Biochemist: Which surface of the target, a transposase IS200-like domain-containing protein from Gammaproteobacteria, does this 63-residue minibinder cover?

The target sequence is: MGRSRYAITEPDKPHFLTCTIMEWLPLFIRPYIVDHLLNCWRHQQTHQNLQLYGYVILENHLHFVAEAPDLGKCLSQFKSFTARQIIDDLQSKGAERALQRLRFSKRAHKKDRVYQLWQEGSHAEMVYSETVMRQKLDYIHYNPVKRGYVDLPEQWRYSSARNYAGMEGLIEIQRWY

The starting binder is: KEFTESERKRARLYISLLKFFMEEGDKEIVRRLARLLEQLVRRAGVDDEYIRRFLRRVRRFLR

Structure prediction before any mutation:
């Protein structure tokens, strides 16, 4: 089995989602890389009725809670589109060391220049109750605090904690509370 | 004086990022990360020999 055990089985329900860069490369330290993620979500909010309830983008992975009529399709297209844009940026900038690490793992059958940005399998957990939603949003917002990156959740630039605190965030959020 | 747990995690993060971007040759990001690590050390009041030597290595890279 090459798929996550937590695949999206009810695509019209909210899910807690995690996307992780291969080799845990810290690509999201570069703001223009993060912009590809935000722009893709904005497109999906407009054209795929994506509802983004919360998010955090760390240096090498992201967590978010979202809902859409076909969330599985949204997630698949999000990964495909952002991987293409980010790989193109790395190629145009000659980031050879990062690109070499993103070439298919040395696990087998890698003889060409195919790149893989995202780790295989989406960790998706259905959010089936108000209690679970609050728990996931707390986890998302406090993640940078627990990592020691910031002292307060809203201090992390790439976090919906700013939106929930009444501050202007980098992207529109459907606040749950 | 020693780092708090939070400061230690932050210092560890900055060092890891600095190593990665020094290998990539990205001096602009390395300068920015170095300033963050220096600020952390200064605010914490920590005198750590490993970090001092590491920052000297970073400064040589930036020259």

Structural biologist: The binder's first helix runs from the target loop spanning Lys146 to Asp151, across Leu25, Pro26 and Ile29, to Arg30 and Arg97. The binder's next loop and second helix also meet Arg30. All the structures and binding effects we discuss are computed, not measured.

Biochemist: What does E23K do in the first round?

Structural biologist: It is predicted to bind more weakly. Binder Glu23 forms a salt bridge with target Arg97, and with lysine the binder has no reliable placement. Putting like charges together probably explains it, and Glu23 stays.

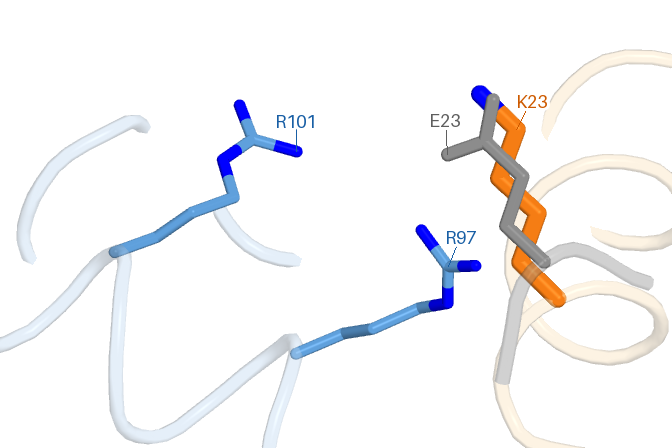
E23K beside target Arg97 and Arg101, with the old side chain gray, the new one orange and target residues blue. Here and below, any dashes link polar atoms that lie close in one sampled model; a bond that most other predictions lack is treated as absent in the text.

Biochemist: And K1M, at the binder's tip?

Structural biologist: The prediction is essentially unchanged. Neither lysine nor methionine makes lasting contact with the target here, and the starting sequence remains the best design so far.

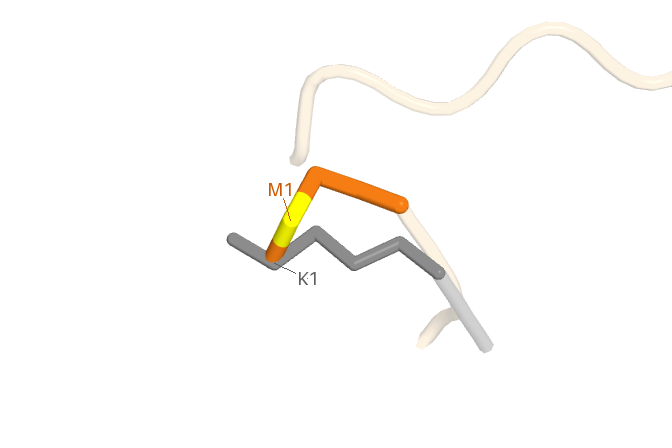
K1M, with no target residue near enough to draw.

Biochemist: What about adding a hydroxyl with F21Y?

Structural biologist: That comes out ahead in the prediction and is carried forward. Like phenylalanine, binder Tyr21 rests against target Ile29 and Arg30, but it also hydrogen-bonds to the backbone of target Pro26. The replacement seems to add a polar anchor without sacrificing the ring's packing.

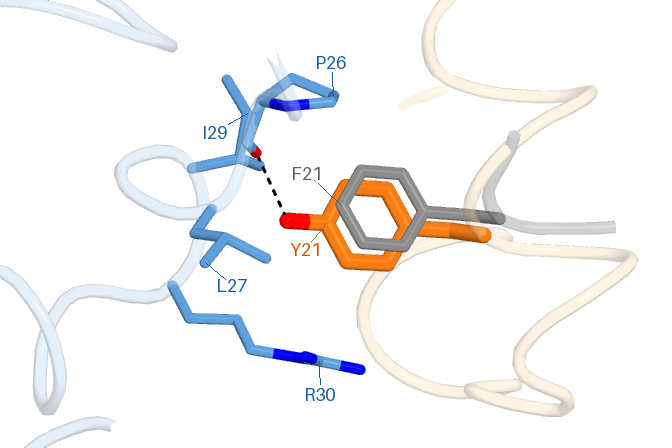
F21Y with target Pro26, Leu27, Ile29 and Arg30.

Biochemist: How does D26R fare, in the loop after the first helix?

Structural biologist: It is predicted to bind much more weakly and is dropped. Binder Asp26 pairs with target Arg30, whereas the arginine variant finds no convincing pose. The reversal likely turns attraction into repulsion.

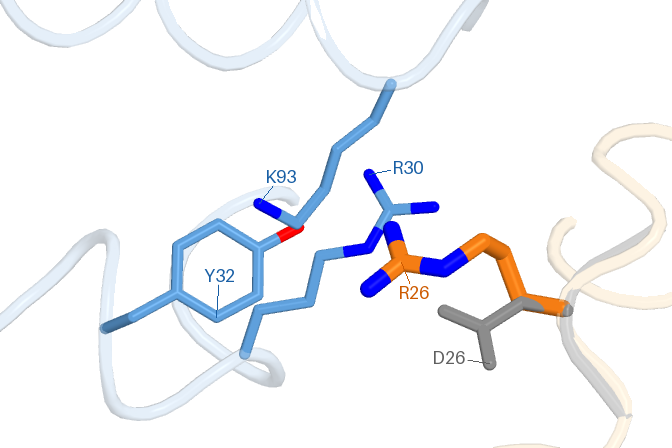
D26R laid onto the earlier design's pose, near target Arg30, Tyr32 and Lys93.

Biochemist: What happens with L13W+F20M+E24F, all on the first helix?

Structural biologist: The set comes out far behind in the prediction and is discarded. Binder Leu13 touches only target Tyr149, while Trp13 hydrogen-bonds to Glu59 and Tyr149 and reaches Trp156. Binder Met20 lies against target Leu25 and Pro26 instead of Pro26 and Leu27. Binder Phe24 touches target Ala98 but lacks the backbone hydrogen bond that Glu24 makes there in the best design so far. The whole pose shifts too, so no single replacement can be blamed.

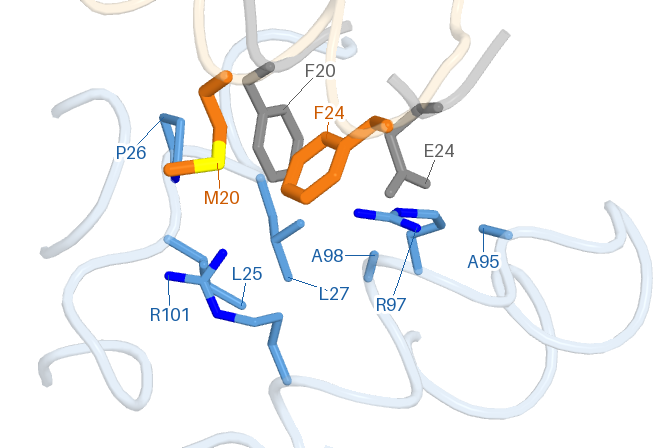
E24F and F20M among target Leu25, Pro26, Leu27, Arg97 and Ala98.

Biochemist: And L13E+E24Q?

Structural biologist: Predicted binding is much weaker, so neither is kept. Binder Leu13's contact with target Tyr149 and Glu24's bond to target Ala98 give way to an uncertain placement. A charge in place of a nonpolar contact may be costly, though this round doesn't separate the two replacements.

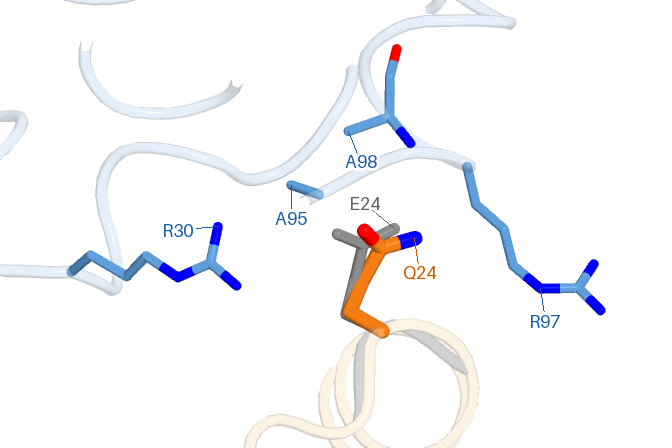
E24Q overlaid on the earlier design's pose, with target Arg30, Ala95, Arg97 and Ala98.

Biochemist: What comes of S6H+L13F?

Structural biologist: This pair is predicted to bind much more tightly, and both join Tyr21 in the best design so far. Binder Ser6 only grazes target Gly148 and Asp151, whereas His6 sits against Val145 and Gly148 and hydrogen-bonds to Asp151 and the Val150 backbone. Binder Phe13 keeps target Tyr149 and adds Glu59 and Trp156. Elsewhere, binder Arg10, Leu17 and Glu24 pick up target Val150, Glu59 and Arg30, respectively. The larger side chains plausibly fill unused space, but their shares of the gain are unknown.

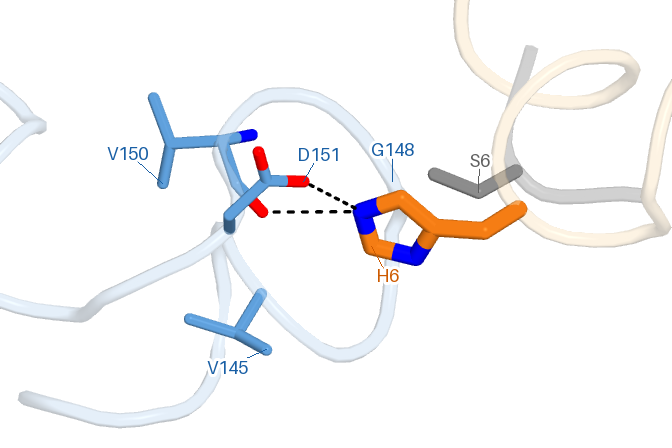
S6H with target Val145, Gly148, Val150 and Asp151.

Biochemist: Where does R10A+F20L+R32V land?

Structural biologist: Far behind in the prediction, with no dependable pose, so it is set aside. Binder Arg10 bonds to the backbone of target Gly148 and Tyr149, touches Val150 and pairs with Asp151, a network alanine cannot supply. Binder Phe20 covers target Pro26 and Leu27, while Arg32 on the second helix just brushes target Ile29. Losing Arg10 is a likely cause, but it isn't isolated.

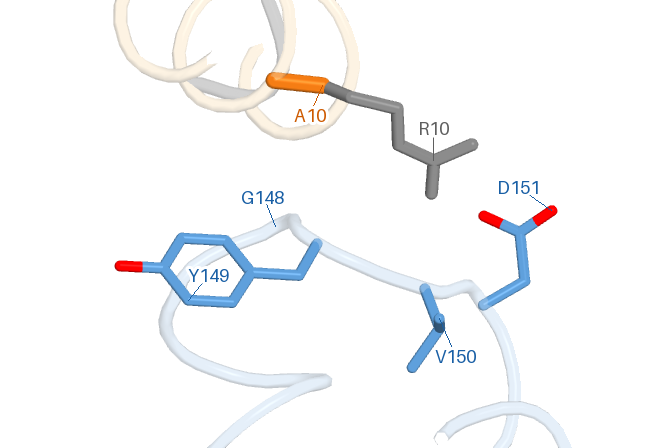
R10A placed on the earlier design's pose, beside target Gly148, Tyr149, Val150 and Asp151.

Biochemist: How about H6M+E24T?

Structural biologist: It is predicted to bind far more weakly and is not kept. Binder Met6 retains only target Gly148, without histidine's hydrogen bonds. Binder Thr24 hardly reaches target Arg30 and Arg97, giving up glutamate's Arg30 salt bridge and Ala98 backbone bond. Shedding polar contacts at both ends of the helix probably accounts for it.

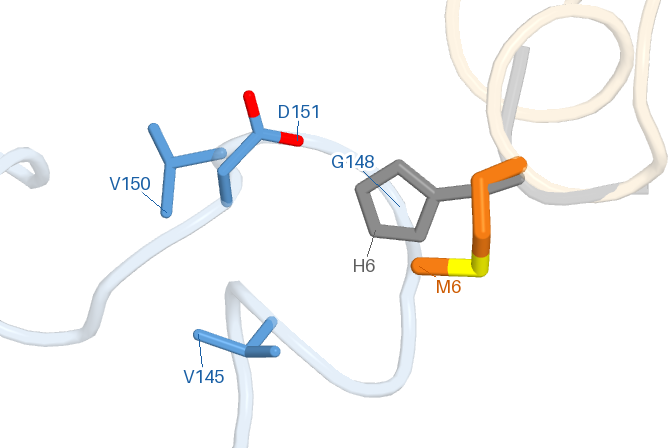
H6M near target Val145, Gly148, Val150 and Asp151.

Biochemist: And H6Q alone?

Structural biologist: It comes out about level in the prediction, so His6 stays. Binder Gln6 trades histidine's contacts for a hydrogen bond to the backbone of target Val145. This loop apparently accepts more than one way of hydrogen bonding.

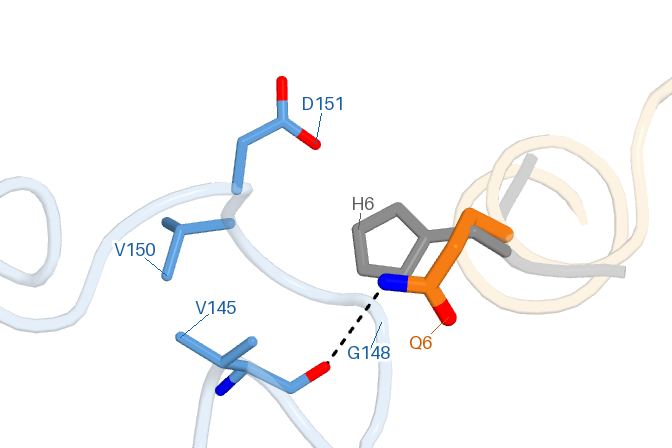
H6Q facing target Val145, Gly148, Val150 and Asp151.

Biochemist: What do two tyrosines, K9Y+I29Y, do?

Structural biologist: The variant is predicted to bind much more weakly and is dropped. Binder Lys9 bonds to the backbone of target Lys146 and lies along Arg147, while the binder's Ile29 meets the target's Ile29 and Arg30. With both replaced, no trustworthy pose emerges. Either bulky ring may fit poorly.

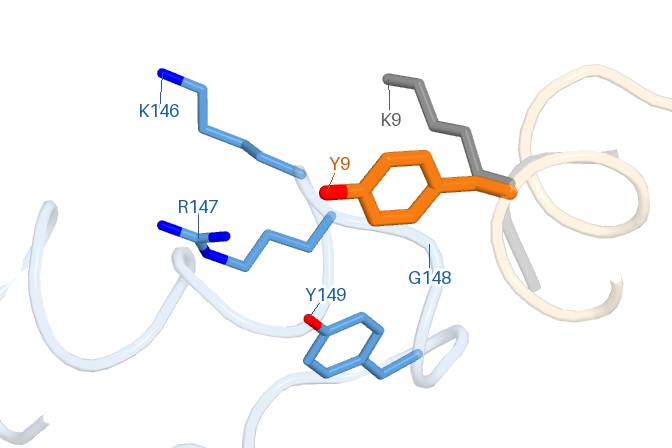
K9Y with target Lys146, Arg147, Gly148 and Tyr149.

Biochemist: What is the result of E24K?

Structural biologist: It falls far behind in the prediction, so Glu24 stays. That binder glutamate pairs with target Arg30 and bonds to the Ala98 backbone, and lysine leaves the binder's position unresolved. Target Arg30 and Arg97 probably repel the positive charge.

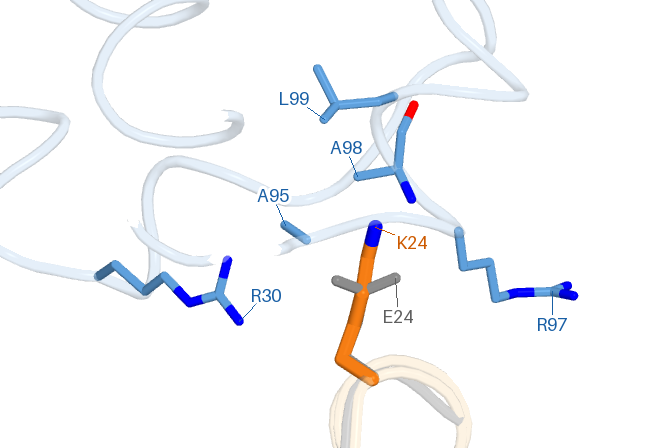
E24K superimposed on the earlier design's pose, near target Arg30, Arg97 and Ala98.

Biochemist: And Y21F+D26N?

Structural biologist: Binding is predicted to be much weaker, and neither is retained. Binder Phe21 still touches target Pro26 and Ile29 but loses the backbone hydrogen bond, and neutral Asn26 cannot keep the salt bridge to target Arg30. Binder Phe13, Leu17 and Phe20 also lose some packing, which suggests these polar links help seat the whole helix.

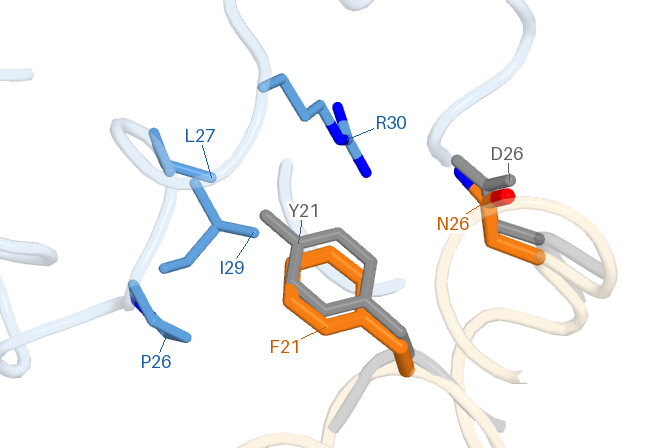
Y21F and D26N beside target Pro26, Leu27, Ile29 and Arg30.

Biochemist: How does the round with H6R+F54M go?

Structural biologist: The prediction is roughly a tie, so the best design so far stands. In place of histidine's contacts, binder Arg6 bonds to the backbone of target Val145 and Val150 and forms a salt bridge with Asp151, apparently a fair exchange. Binder Leu17 loses target Glu59, and position 54, on the binder's third helix, has no stable contact either way.

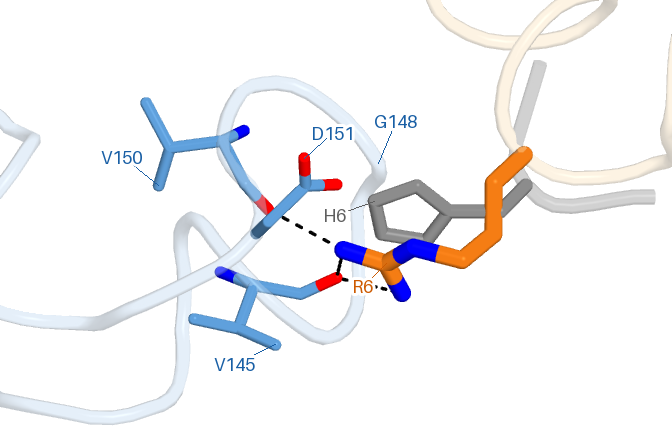
H6R alongside target Val145, Gly148, Val150 and Asp151.

Biochemist: What about S16R+I29T+L40H?

Structural biologist: It is predicted to bind more tightly, and all three are carried forward. Binder Ser16 has no consistent partner, but Arg16 forms a salt bridge with target Glu59 and a hydrogen bond to Tyr149. Binder Thr29 only skims target Ile29 and Arg30, where isoleucine packs, while binder Leu33 now meets target Ile29. Binder position 40 has no lasting contact before or after, and Glu24 loses its bridge to target Arg30. Arg16 is a plausible contributor, but no variant tests it alone.

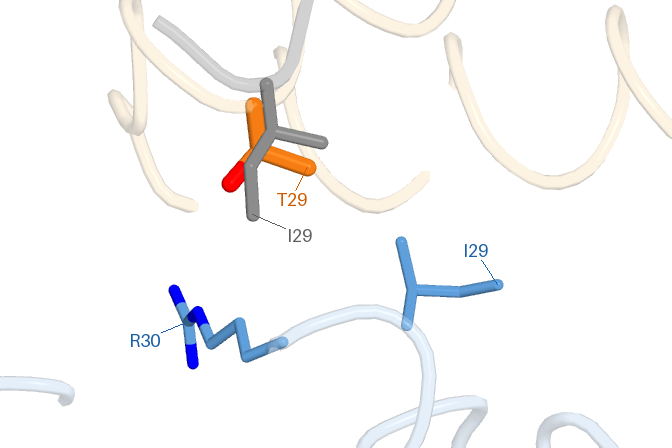
The binder's I29T next to target Ile29 and Arg30.

Biochemist: What does H6R+K9Y give?

Structural biologist: It comes out behind in the prediction and is left out. Binder Arg6 again engages target Val145, Val150 and Asp151, but Tyr9 loses lysine's bond to the target Lys146 backbone and scarcely meets Arg147. Since Arg6 is tolerated in an earlier round, Tyr9 is the likelier cause.

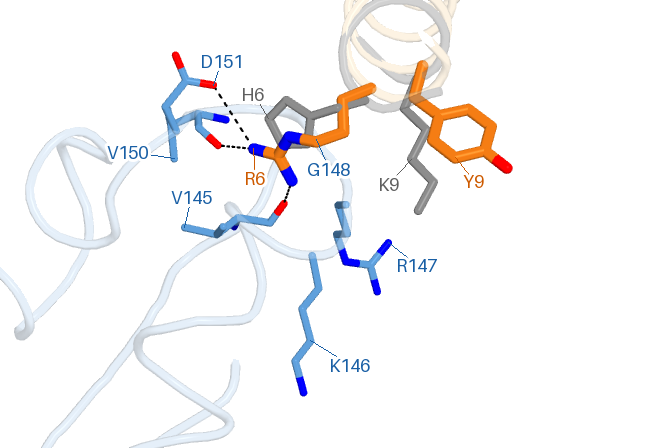
H6R and K9Y with target Val145, Lys146, Arg147, Gly148, Val150 and Asp151.

Biochemist: And E24Q by itself?

Structural biologist: Predicted binding is about the same, and Glu24 stays. Binder Gln24 preserves the packing and backbone bond at target Ala98 and also touches Arg97. The negative charge seems dispensable in this design, which hints that L13E is the costly half of the earlier pair.

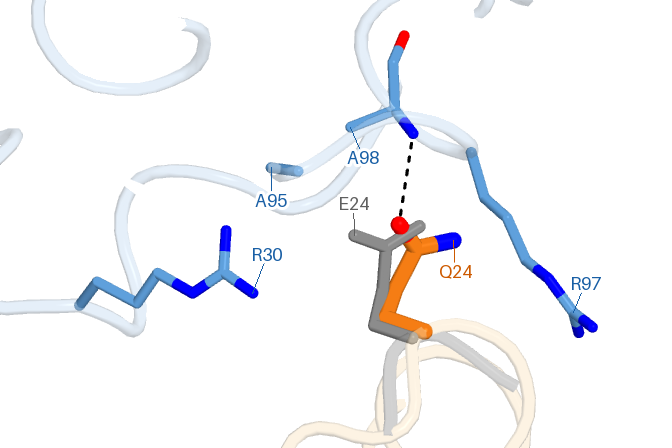
E24Q among target Arg30, Ala95, Arg97 and Ala98.

Biochemist: Which design is best overall?

Structural biologist: The one carrying S6H+L13F+S16R+F21Y+I29T+L40H. It is predicted to bind much more tightly than the starting binder, with a confidently modelled interface.

Its sequence is: KEFTEHERKRARFYIRLLKFYMEEGDKETVRRLARLLEQHVRRAGVDDEYIRRFLRRVRRFLR

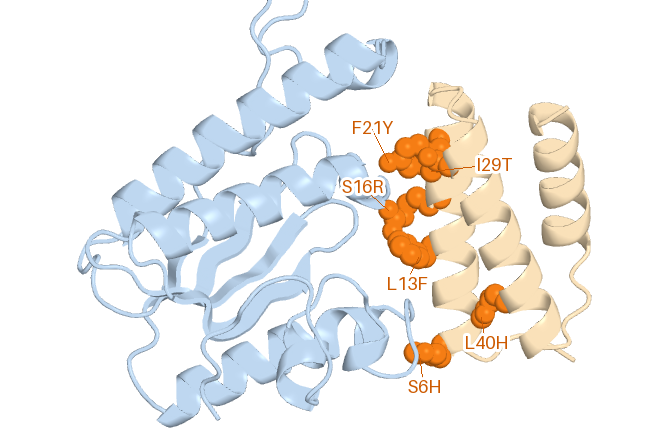
The final complex, with the target pale blue, the binder pale orange and side chains that differ from the start as orange spheres.

Biochemist: So what does this target want from a binder?

Structural biologist: The predictions favor a helix with a largely nonpolar middle and polar anchors at both ends. Against the target's Val145 to Asp151 loop, they favor a hydrogen-bonding residue at binder position 6, such as histidine, glutamine or arginine, alongside Lys9 and Arg10.

In the middle, binder Phe13 suits target Tyr149 and Trp156, and binder Arg16 complements target Glu59. Binder Leu17, Phe20, Tyr21 and Leu33 cover the target's Leu25 to Ile29 stretch, with the tyrosine hydroxyl bonding to its backbone. Near target Arg30 and Arg97, the predictions favor acidic residues at binder positions 23 and 26, and glutamate or glutamine at 24 to bond with target Ala98.

The clearest thing to avoid is positive charge at binder positions 23, 24 and 26, where each reversal alone weakens predicted binding. Tyrosine at 9, alanine at 10 and glutamate at 13 also look unfavorable, though that evidence, like the support for Phe13 and Arg16, comes from combined replacements.